# Reading a minibinder interface on a phosphotransferase IIA protein

The target is a putative lactose-specific phosphotransferase enzyme IIA component from Olsenella, possibly a single domain of it.

Target sequence: MDEESVQTSFEIIAMSGEARSKAYEALGSAKEGDFEVASSLLGEAQSALDKAHNIQTSLITRAARGESMTLDILLVHSQDHLMTSILALELIQELMELYRLRAEDRKETA

The site is mostly helical, with a loop at one end, and mixes hydrophobic side chains with acidic ones. The binder is a 79-residue minibinder that meets it mainly through its first two helices.

Starting design: GPEVDAVLDRIEARIDKNEAPYKLLAAMLRALADASADGGEISEEERAALLSYIDIQEASNQNTFAILKVVVEKLREEQ

Computed backbone of the complex, before any changes:
């Protein structure tokens, strides 16, 4: 009966995890000064996150319409994964800018 | 410098912007748990467990936001 809910929850967790993994790789590249690779990886991370966010939006819309759905710990846990991944990507984006500014300062003083 | 301050300003704004959605999500999940119990989709014991889990996660998120604000404050002092 709730195979769709379990599948939805795992899909959100998987896409959120992919987004976080790519974002951390992007930050790593930025630390090494490879900002073009960092930007590309962050773009991939954002694409994965957008997919998970679309699934969440669909769930919220169905709930607002009063559609019956099964709420369990797995579904709630998936929402935590999504929201923390959203914050992580936003913070990593700004951290990458800090590394970019640091790299520019080193070039100017060299 | 001014470029670093601008980045720190944006980080602060992102922290502040994200607090409201976290609160809204928690409120919506609580409402869904209540509706599911009222509709018989979950038991009262399951509802209580979900509400407890949501409370724990919200407290953890609030603590994370508080820590991030302290980190930003310290980074500004180093400017």
């Amino acid at each position: 009966m709730d195979e769709e809910s379990v599948q939805t929850s795992f899909e959100i967790i998987a896409m959120s995890g992919e987004a976080r993994s790519k974002a951390y790789e992007a930050l790593g590249s930025a630390k090494e000064g490879d900002f073009e690779v960092a930007s590309s990886l962050l773009g991939e991370a954002q694409s994965a996150l957008d997919k998970a966010h679309n699934i969440q939006t669909s769930l919220i819309t169905r709930a607002a319409r009063g559609e019956s759905m099964t709420l369990d710990i797995l579904l709630v846990h998936s929402q935590d994964h999504l929201m923390t991944s959203i914050l992580a990507l936003e913070l990593i984006q700004e951290l990458m800018e800090l590394y970019r500014l640091r790299a520019e300062d080193r070039k100017e003083t060299a | 410098g001014p470029e670093v301050d601008a980045v720190l300003d944006r980080i602060e704004a992102r922290i502040d912007k994200n607090e409201a959605p976290y609160k809204l999500l928690a409120a919506m999940l609580r409402a869904l748990a209540d509706a599911s119990a009222d509709g018989g989709e979950i038991s009262e014991e399951e509802r209580a467990a979900l509400l407890s889990y949501i409370d724990i996660q919200e407290a953890s998120n609030q603590n994370t936001f508080a820590i991030l604000k302290v980190v930003v404050e310290k980074l500004r002092e180093e400017q």

Every structure here is modelled, and every gain, loss or tie is a computational estimate rather than a measurement. Each round mutates the parent sequence, meaning the best design so far, and is compared with it.

## The central helix and the target loop

Q: Binder Tyr22 packs against target Met83 and hydrogen-bonds to the backbone of Met83 and Thr84. What does Tyr22Thr do?

A: It underperforms in silico, and the binder has no reliable placement. Threonine keeps a hydroxyl but is probably too short to reach where tyrosine does.

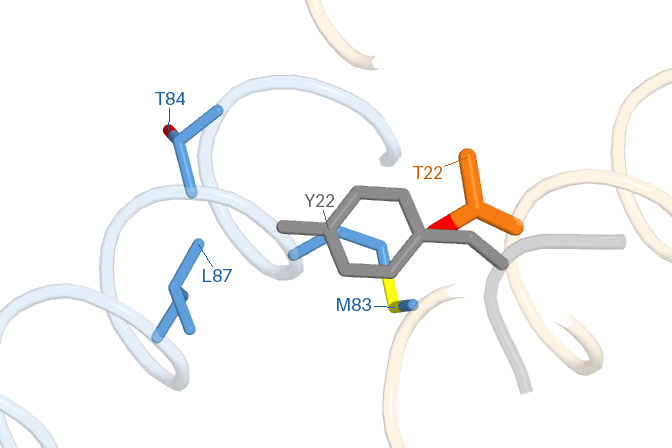
Tyr22Thr near target Met83, Thr84 and Leu87, with the old side chain gray, the new one orange and target residues blue. Each close-up shows one of several predicted models, with close polar atoms joined by dashes; the text follows the consensus of the predictions, so the two can differ.

Q: Glu41, in a binder loop, hydrogen-bonds to target Ser68. How does the shorter acid of Glu41Asp fare?

A: Predicted affinity is essentially unchanged, so the parent sequence stays. Asp41 makes no lasting contact, and binder Gln57 loses its hydrogen bond to target Asp80. Neither bond appears essential.

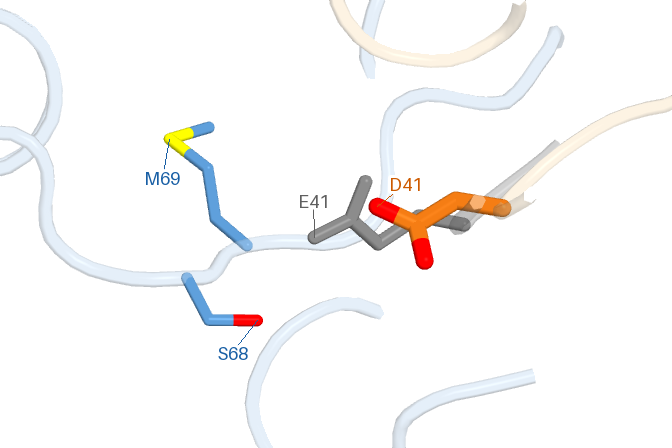
Glu41Asp near target Ser68 and Met69.

Q: Binder Leu32 only grazes target Ala63 and Leu71. What comes of Leu32Ile?

A: The calculation finds a tie, and leucine stays. Ile32 packs against target Met69 and Leu71, while binder Tyr53 loses its hydrogen bond to target Asp80. The changes may offset each other.

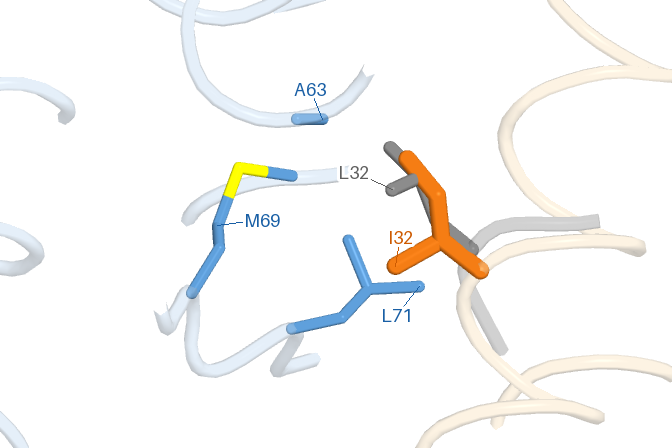
Leu32Ile near target Ala63, Met69 and Leu71.

Q: Binder Asn18 rests on target Leu87 and hydrogen-bonds to Glu90, while binder Ala33 brushes target Leu71. What about Asn18Tyr + Ala33Arg?

A: The predicted loss is large, and no dependable binding geometry emerges. Both side chains grow considerably, so crowding is plausible, but either could be responsible.

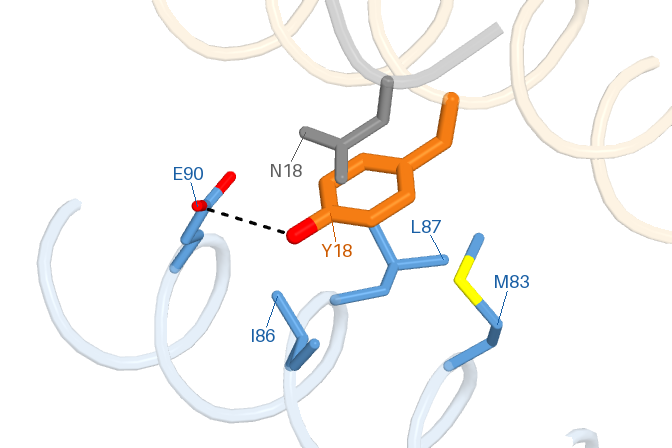
Asn18Tyr near target Met83, Ile86, Leu87 and Glu90.

Q: What if binder Ala33, at the edge of target Leu71, changes alone, as Ala33Val?

A: Predicted affinity decreases. Valine still hardly reaches target Leu71, and binder Leu50 loses its packing there. A β-branched residue suits a helix less well than alanine and may disturb its neighbors.

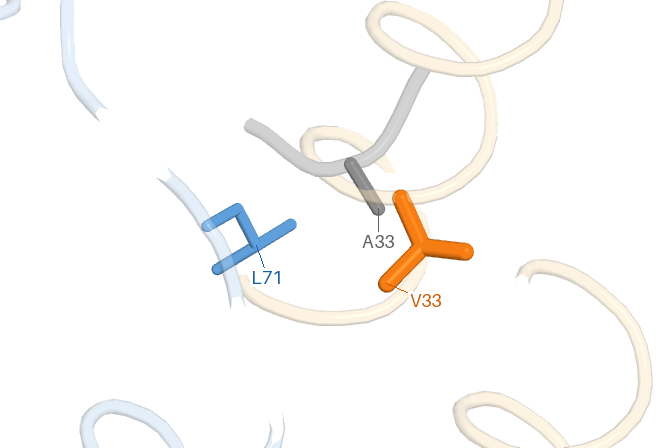
Ala33Val near target Leu71.

## The acidic patch and its surroundings

Q: Binder Arg14 lies against target Glu90 and Glu94, forming salt bridges with both. What happens with Arg14Phe?

A: It is strongly disfavored by the calculation, which cannot place the binder with confidence. Phenylalanine offers bulk but no charge, probably leaving two carboxylates without their partner.

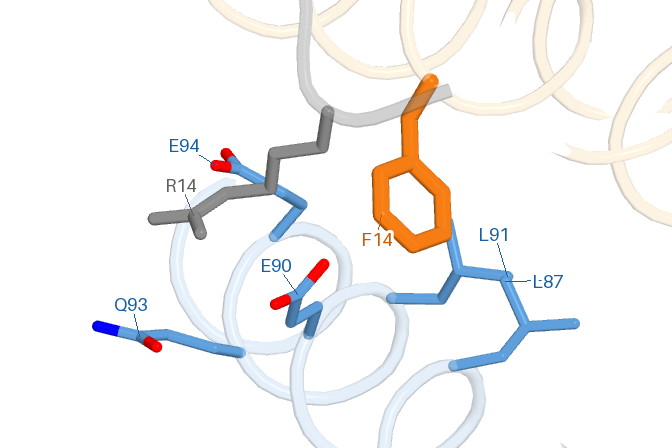
Arg14Phe near target Glu90, Gln93 and Glu94.

Q: Binder Val7 nestles against target Glu94, Glu97 and Leu98, and binder Lys17 just reaches target Glu90. How does Val7Arg + Lys17His fare?

A: The pair underperforms badly in silico, and its placement is uncertain. Arginine may be too large for valine's niche despite the nearby acids, and histidine gives up most of lysine's charge. The two effects cannot be separated.

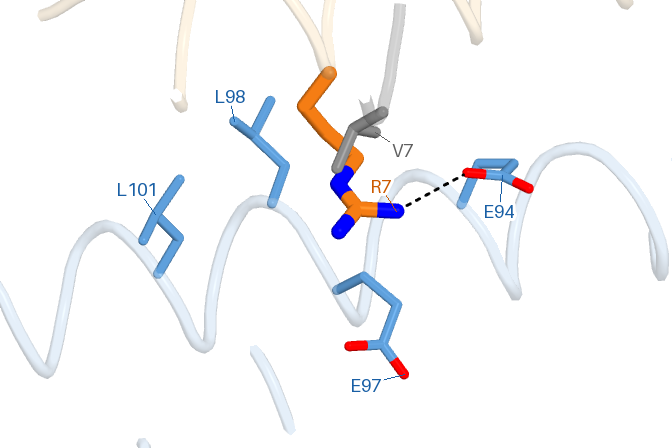
Val7Arg near target Glu94, Glu97, Leu98 and Leu101.

Q: Binder Arg14 bridges target Glu90 and Glu94, while binder Ser36 skims target Met69 and Leu71. What does Arg14Lys + Ser36Asn bring?

A: A predicted gain, and this becomes the parent sequence. Lys14 packs against both target glutamates, keeps the Glu94 salt bridge, and hydrogen-bonds to Gln93 and the Glu90 backbone. Asn36 hydrogen-bonds to the backbone of target Met69 and Leu71 and rests on Thr70. Lysine preserves the charge, and the longer amide suits a loop's exposed backbone, so either or both may help.

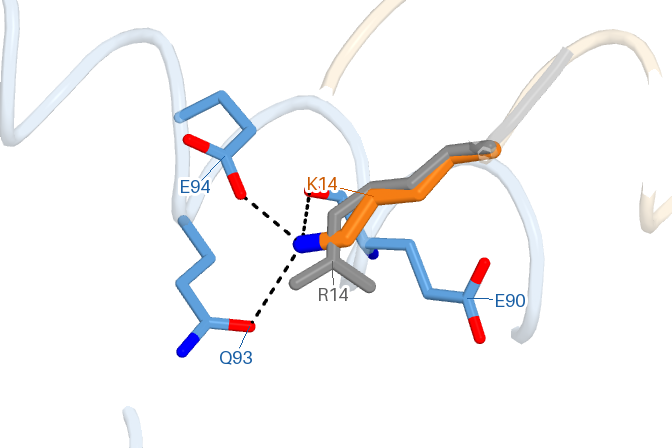
Arg14Lys near target Glu90, Gln93 and Glu94.

## Packing along both binder helices

Q: In this parent sequence, Leu29 lightly touches target Leu71 and Val76, and Phe65 packs against target Leu87. What follows from Leu29Ala + Phe65Pro?

A: Predicted affinity decreases sharply, with no trustworthy arrangement of the complex. Both mutations remove hydrophobic bulk, and proline may also disrupt the second helix.

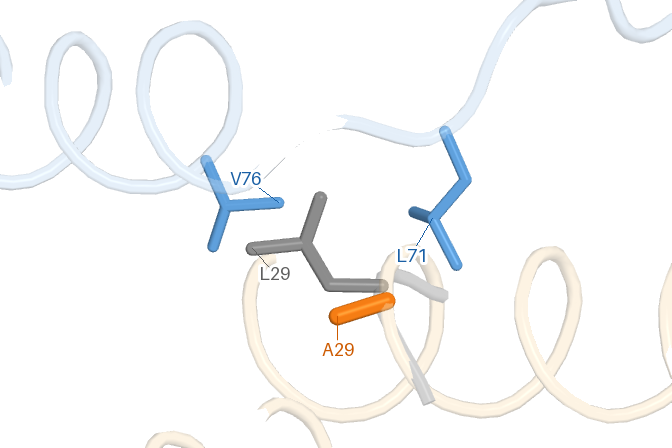
Leu29Ala near target Leu71 and Val76.

Q: Binder Ile15 has slight contact with target Leu91, and binder Leu50 sits on target Leu71, Asp72 and Ile73. What about Ile15Arg + Leu50Tyr?

A: The calculation strongly disfavors it. Tyr50 keeps that packing and adds a hydrogen bond to the target Ile73 backbone, but Arg15 finds no stable partner. Binder Tyr53 stops packing against target His77, and binder Lys14 loses its backbone bond to target Glu90. A charge at a hydrophobic position or an oversized ring could be the cause.

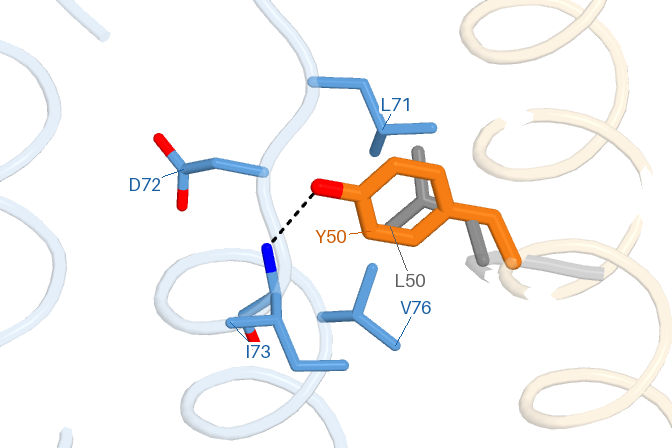
Leu50Tyr near target Leu71, Asp72, Ile73 and Val76.

Q: Binder Lys14 engages target Glu90, Gln93 and Glu94, and binder Tyr22 bonds to the backbone of target Met83 and Thr84. How does Lys14Tyr + Tyr22Trp do?

A: It brings a large predicted loss. Tyr14 still lies against the target glutamates and Trp22 against Asp80 and Met83, but their hydrogen bonds and the salt bridge are gone. New packing of binder Val4 on target Leu98 does not compensate. The result echoes Arg14Phe, although tryptophan may share the blame.

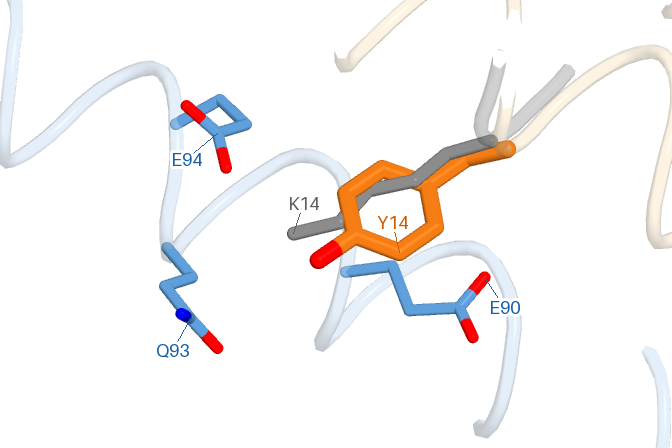
Lys14Tyr near target Glu90, Gln93 and Glu94.

Q: Binder Gln57 now makes only glancing contact with target Asp80. What does Gln57Ile do?

A: It outperforms the parent sequence by a wide margin in silico and replaces it. Ile57 packs against target Asp80, and binder Tyr22 trades its backbone bonds for a hydrogen bond to that aspartate. Binder Leu29 and Leu32 gain packing on target Leu71 and Met69, respectively. Isoleucine probably seats the helices more snugly, while tyrosine supplies the polar partner the acid needs.

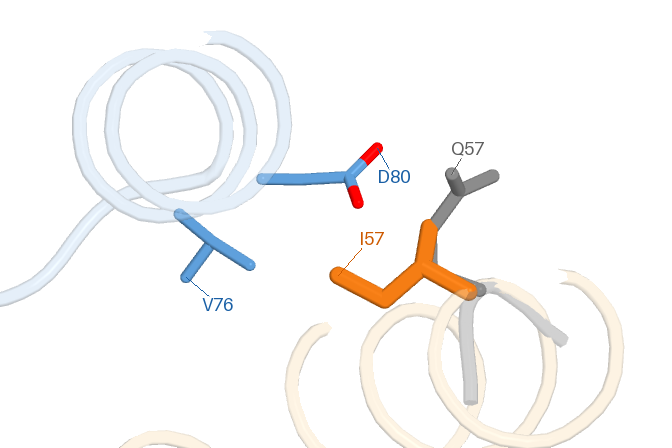
Gln57Ile near target Val76 and Asp80.

Q: Binder Glu3 leans on target Leu101, and binder Leu50 covers target Leu71, Asp72 and Ile73. What is the effect of Glu3Asp + Leu50Phe?

A: Predicted affinity decreases. Asp3 keeps its contact and Phe50 additionally reaches target Val76. However, binder Leu29 slips from target Leu71 to Val76, and binder Leu32 and Tyr53 lose packing on target Met69 and His77. Tyr53 also lost that packing with Leu50Tyr, suggesting that a ring crowds this spot, though neither ring is tested alone.

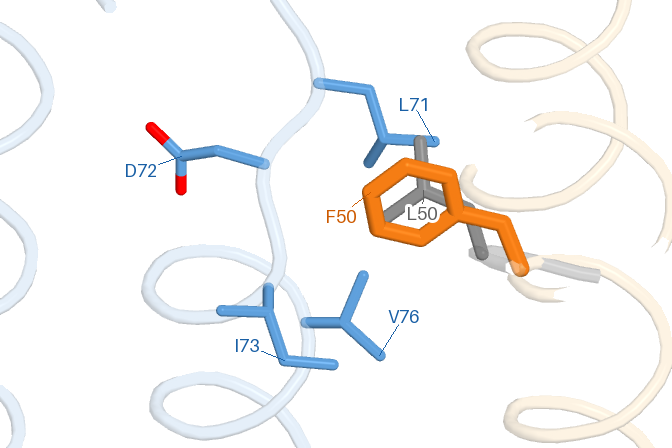
Leu50Phe near target Leu71, Asp72, Ile73 and Val76.

## The first helix across the middle of the site

Q: Binder Leu29 packs against target Leu71 and Gln79. How is Leu29Arg received?

A: It underperforms severely in silico. Arg29 holds no consistent contact, and the binder shifts, bringing its Leu24 onto target Gln56, Leu59 and Ile60. Binder Asn18, Tyr22 and Met28 lose interactions with target Leu87, Asp80 and Ile60, respectively. This largely hydrophobic spot probably cannot accommodate a charge.

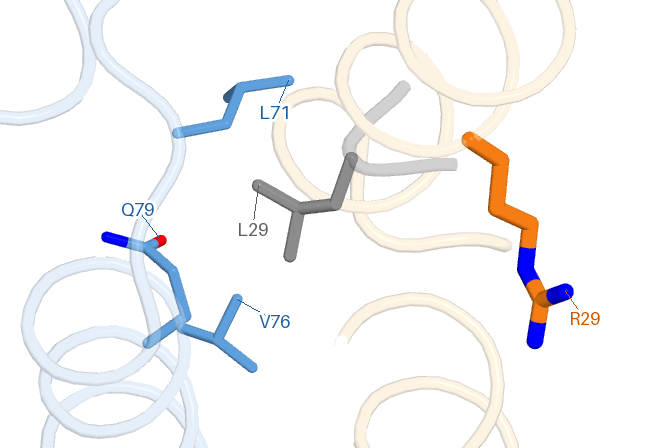
Leu29Arg near target Leu71, Val76 and Gln79.

Q: Binder Asn18 touches target Leu87 and bonds to Glu90, while binder Ala49 grazes target Ile73. What about Asn18Gln + Ala49Pro?

A: There is no clear predicted gain or loss, and neither mutation is kept. Gln18 stays on target Leu87 but bonds to the Met83 backbone instead, and Pro49 remains peripheral. Binder Lys17 loses a salt bridge to target Glu90, and binder Leu29 its packing on target Leu71. The contacts do not explain why these losses are tolerated.

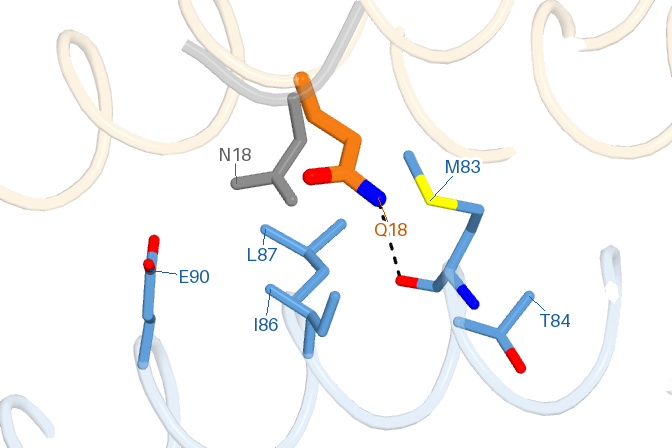
Asn18Gln near target Met83, Leu87 and Glu90.

Q: Returning to binder Leu29, against target Leu71 and Gln79, what does Leu29Met do?

A: Predicted affinity holds about level, and leucine stays. Met29 keeps both contacts and adds target Val76. Unlike arginine, methionine preserves the hydrophobic character that this position seems to need.

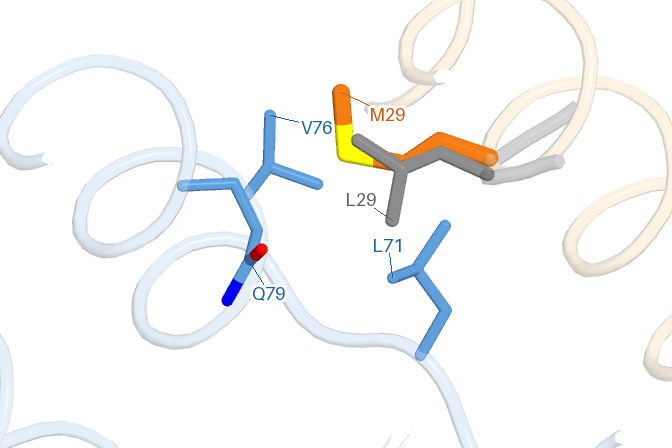
Leu29Met near target Leu71, Val76 and Gln79.

Q: Binder Tyr22 now hydrogen-bonds to target Asp80 and packs against Met83. What follows from Tyr22Glu?

A: The calculation disfavors it. Glu22 scarcely meets target Met83, and binder Leu32 loses contact with target Met69. Like threonine, glutamate lacks the ring's packing surface, and it may also repel target Asp80.

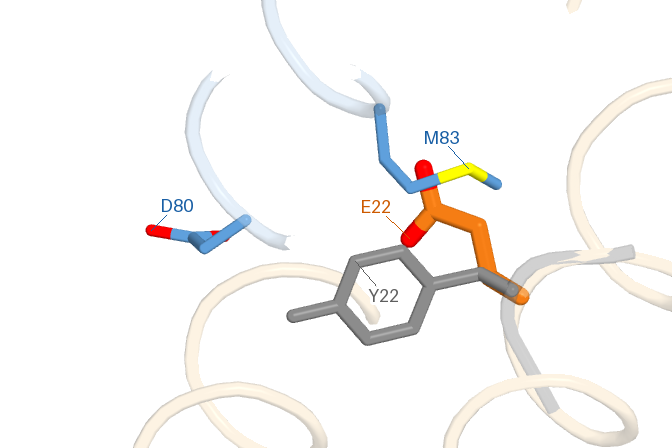
Tyr22Glu near target Asp80 and Met83.

Q: Binder Arg10 forms a salt bridge with target Glu94, and binder Asn36 bonds to the backbone of target Met69 and Leu71. How does Arg10Thr + Asn36Ser fare?

A: The predicted loss is steep. Thr10 touches target Glu94 without a salt bridge, Ser36 hardly reaches the loop, and binder Leu29 and Leu32 lose their packing there. Polar anchors vanish toward both ends of the helix, and either loss could matter.

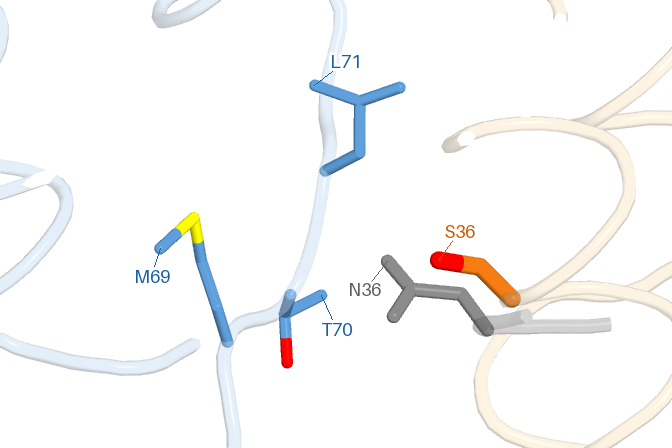
Asn36Ser near target Met69, Thr70 and Leu71.

Q: Binder Pro21 only brushes target Met83. What does Pro21Tyr do?

A: Predicted affinity increases, and the mutation is kept. Tyr21 packs against target Met83 and hydrogen-bonds to Gln56, and removing proline may also steady the helix. These benefits apparently outweigh losing binder Lys14's backbone bond to target Glu90 and the packing of binder Leu25 and Ile54 on target Gln79 and Val76.

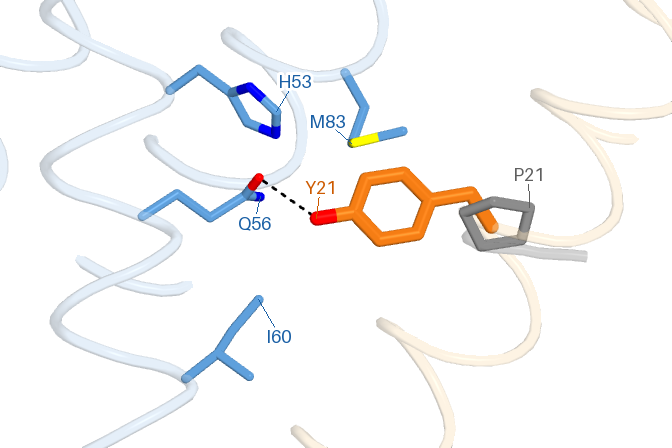
Pro21Tyr near target His53, Gln56, Ile60 and Met83.

## What this target asks of a binder

The best design carries Arg14Lys + Pro21Tyr + Ser36Asn + Gln57Ile. It far outperforms the starting design in silico, and its interface is modelled with confidence.

Final design: GPEVDAVLDRIEAKIDKNEAYYKLLAAMLRALADANADGGEISEEERAALLSYIDIIEASNQNTFAILKVVVEKLREEQ

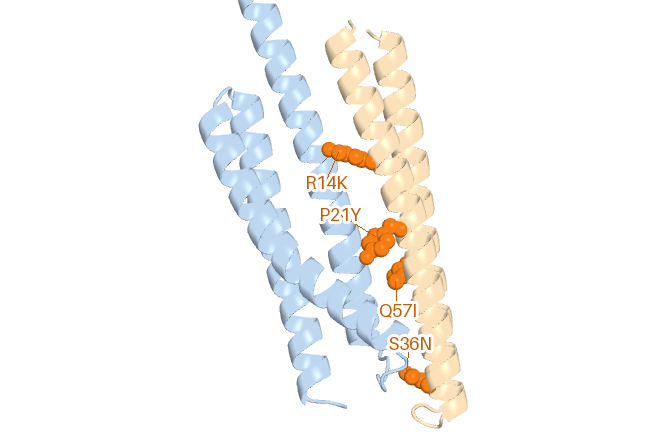
The final complex, with the target pale blue, the binder pale orange and side chains that differ from the start as orange spheres.

The predictions favor positive charge facing target Glu90 and Glu94, supplied by binder Arg10, Lys14 and Lys17. In the middle, they favor tyrosines at binder positions 21 and 22, which pack against target Met83 and hydrogen-bond to Gln56 and Asp80. Isoleucine at binder position 57 gives the largest predicted gain from a single mutation.

Near the target loop, the calculations favor leucine or methionine at binder position 29 and accept leucine or isoleucine at 32. Asn36, bonded to the loop backbone, belongs to a favored pair. Binder Val7, Leu50, Tyr53, Phe65 and Leu68 provide further packing in the model, though none is tested alone.

The predictions argue against an aromatic residue at binder position 14, threonine or glutamate at 22, arginine at 29 and valine at 33. With less certainty, because the mutations come in pairs, they also discourage rings at 18 and 50, arginine at 7 or 15, and proline at 65.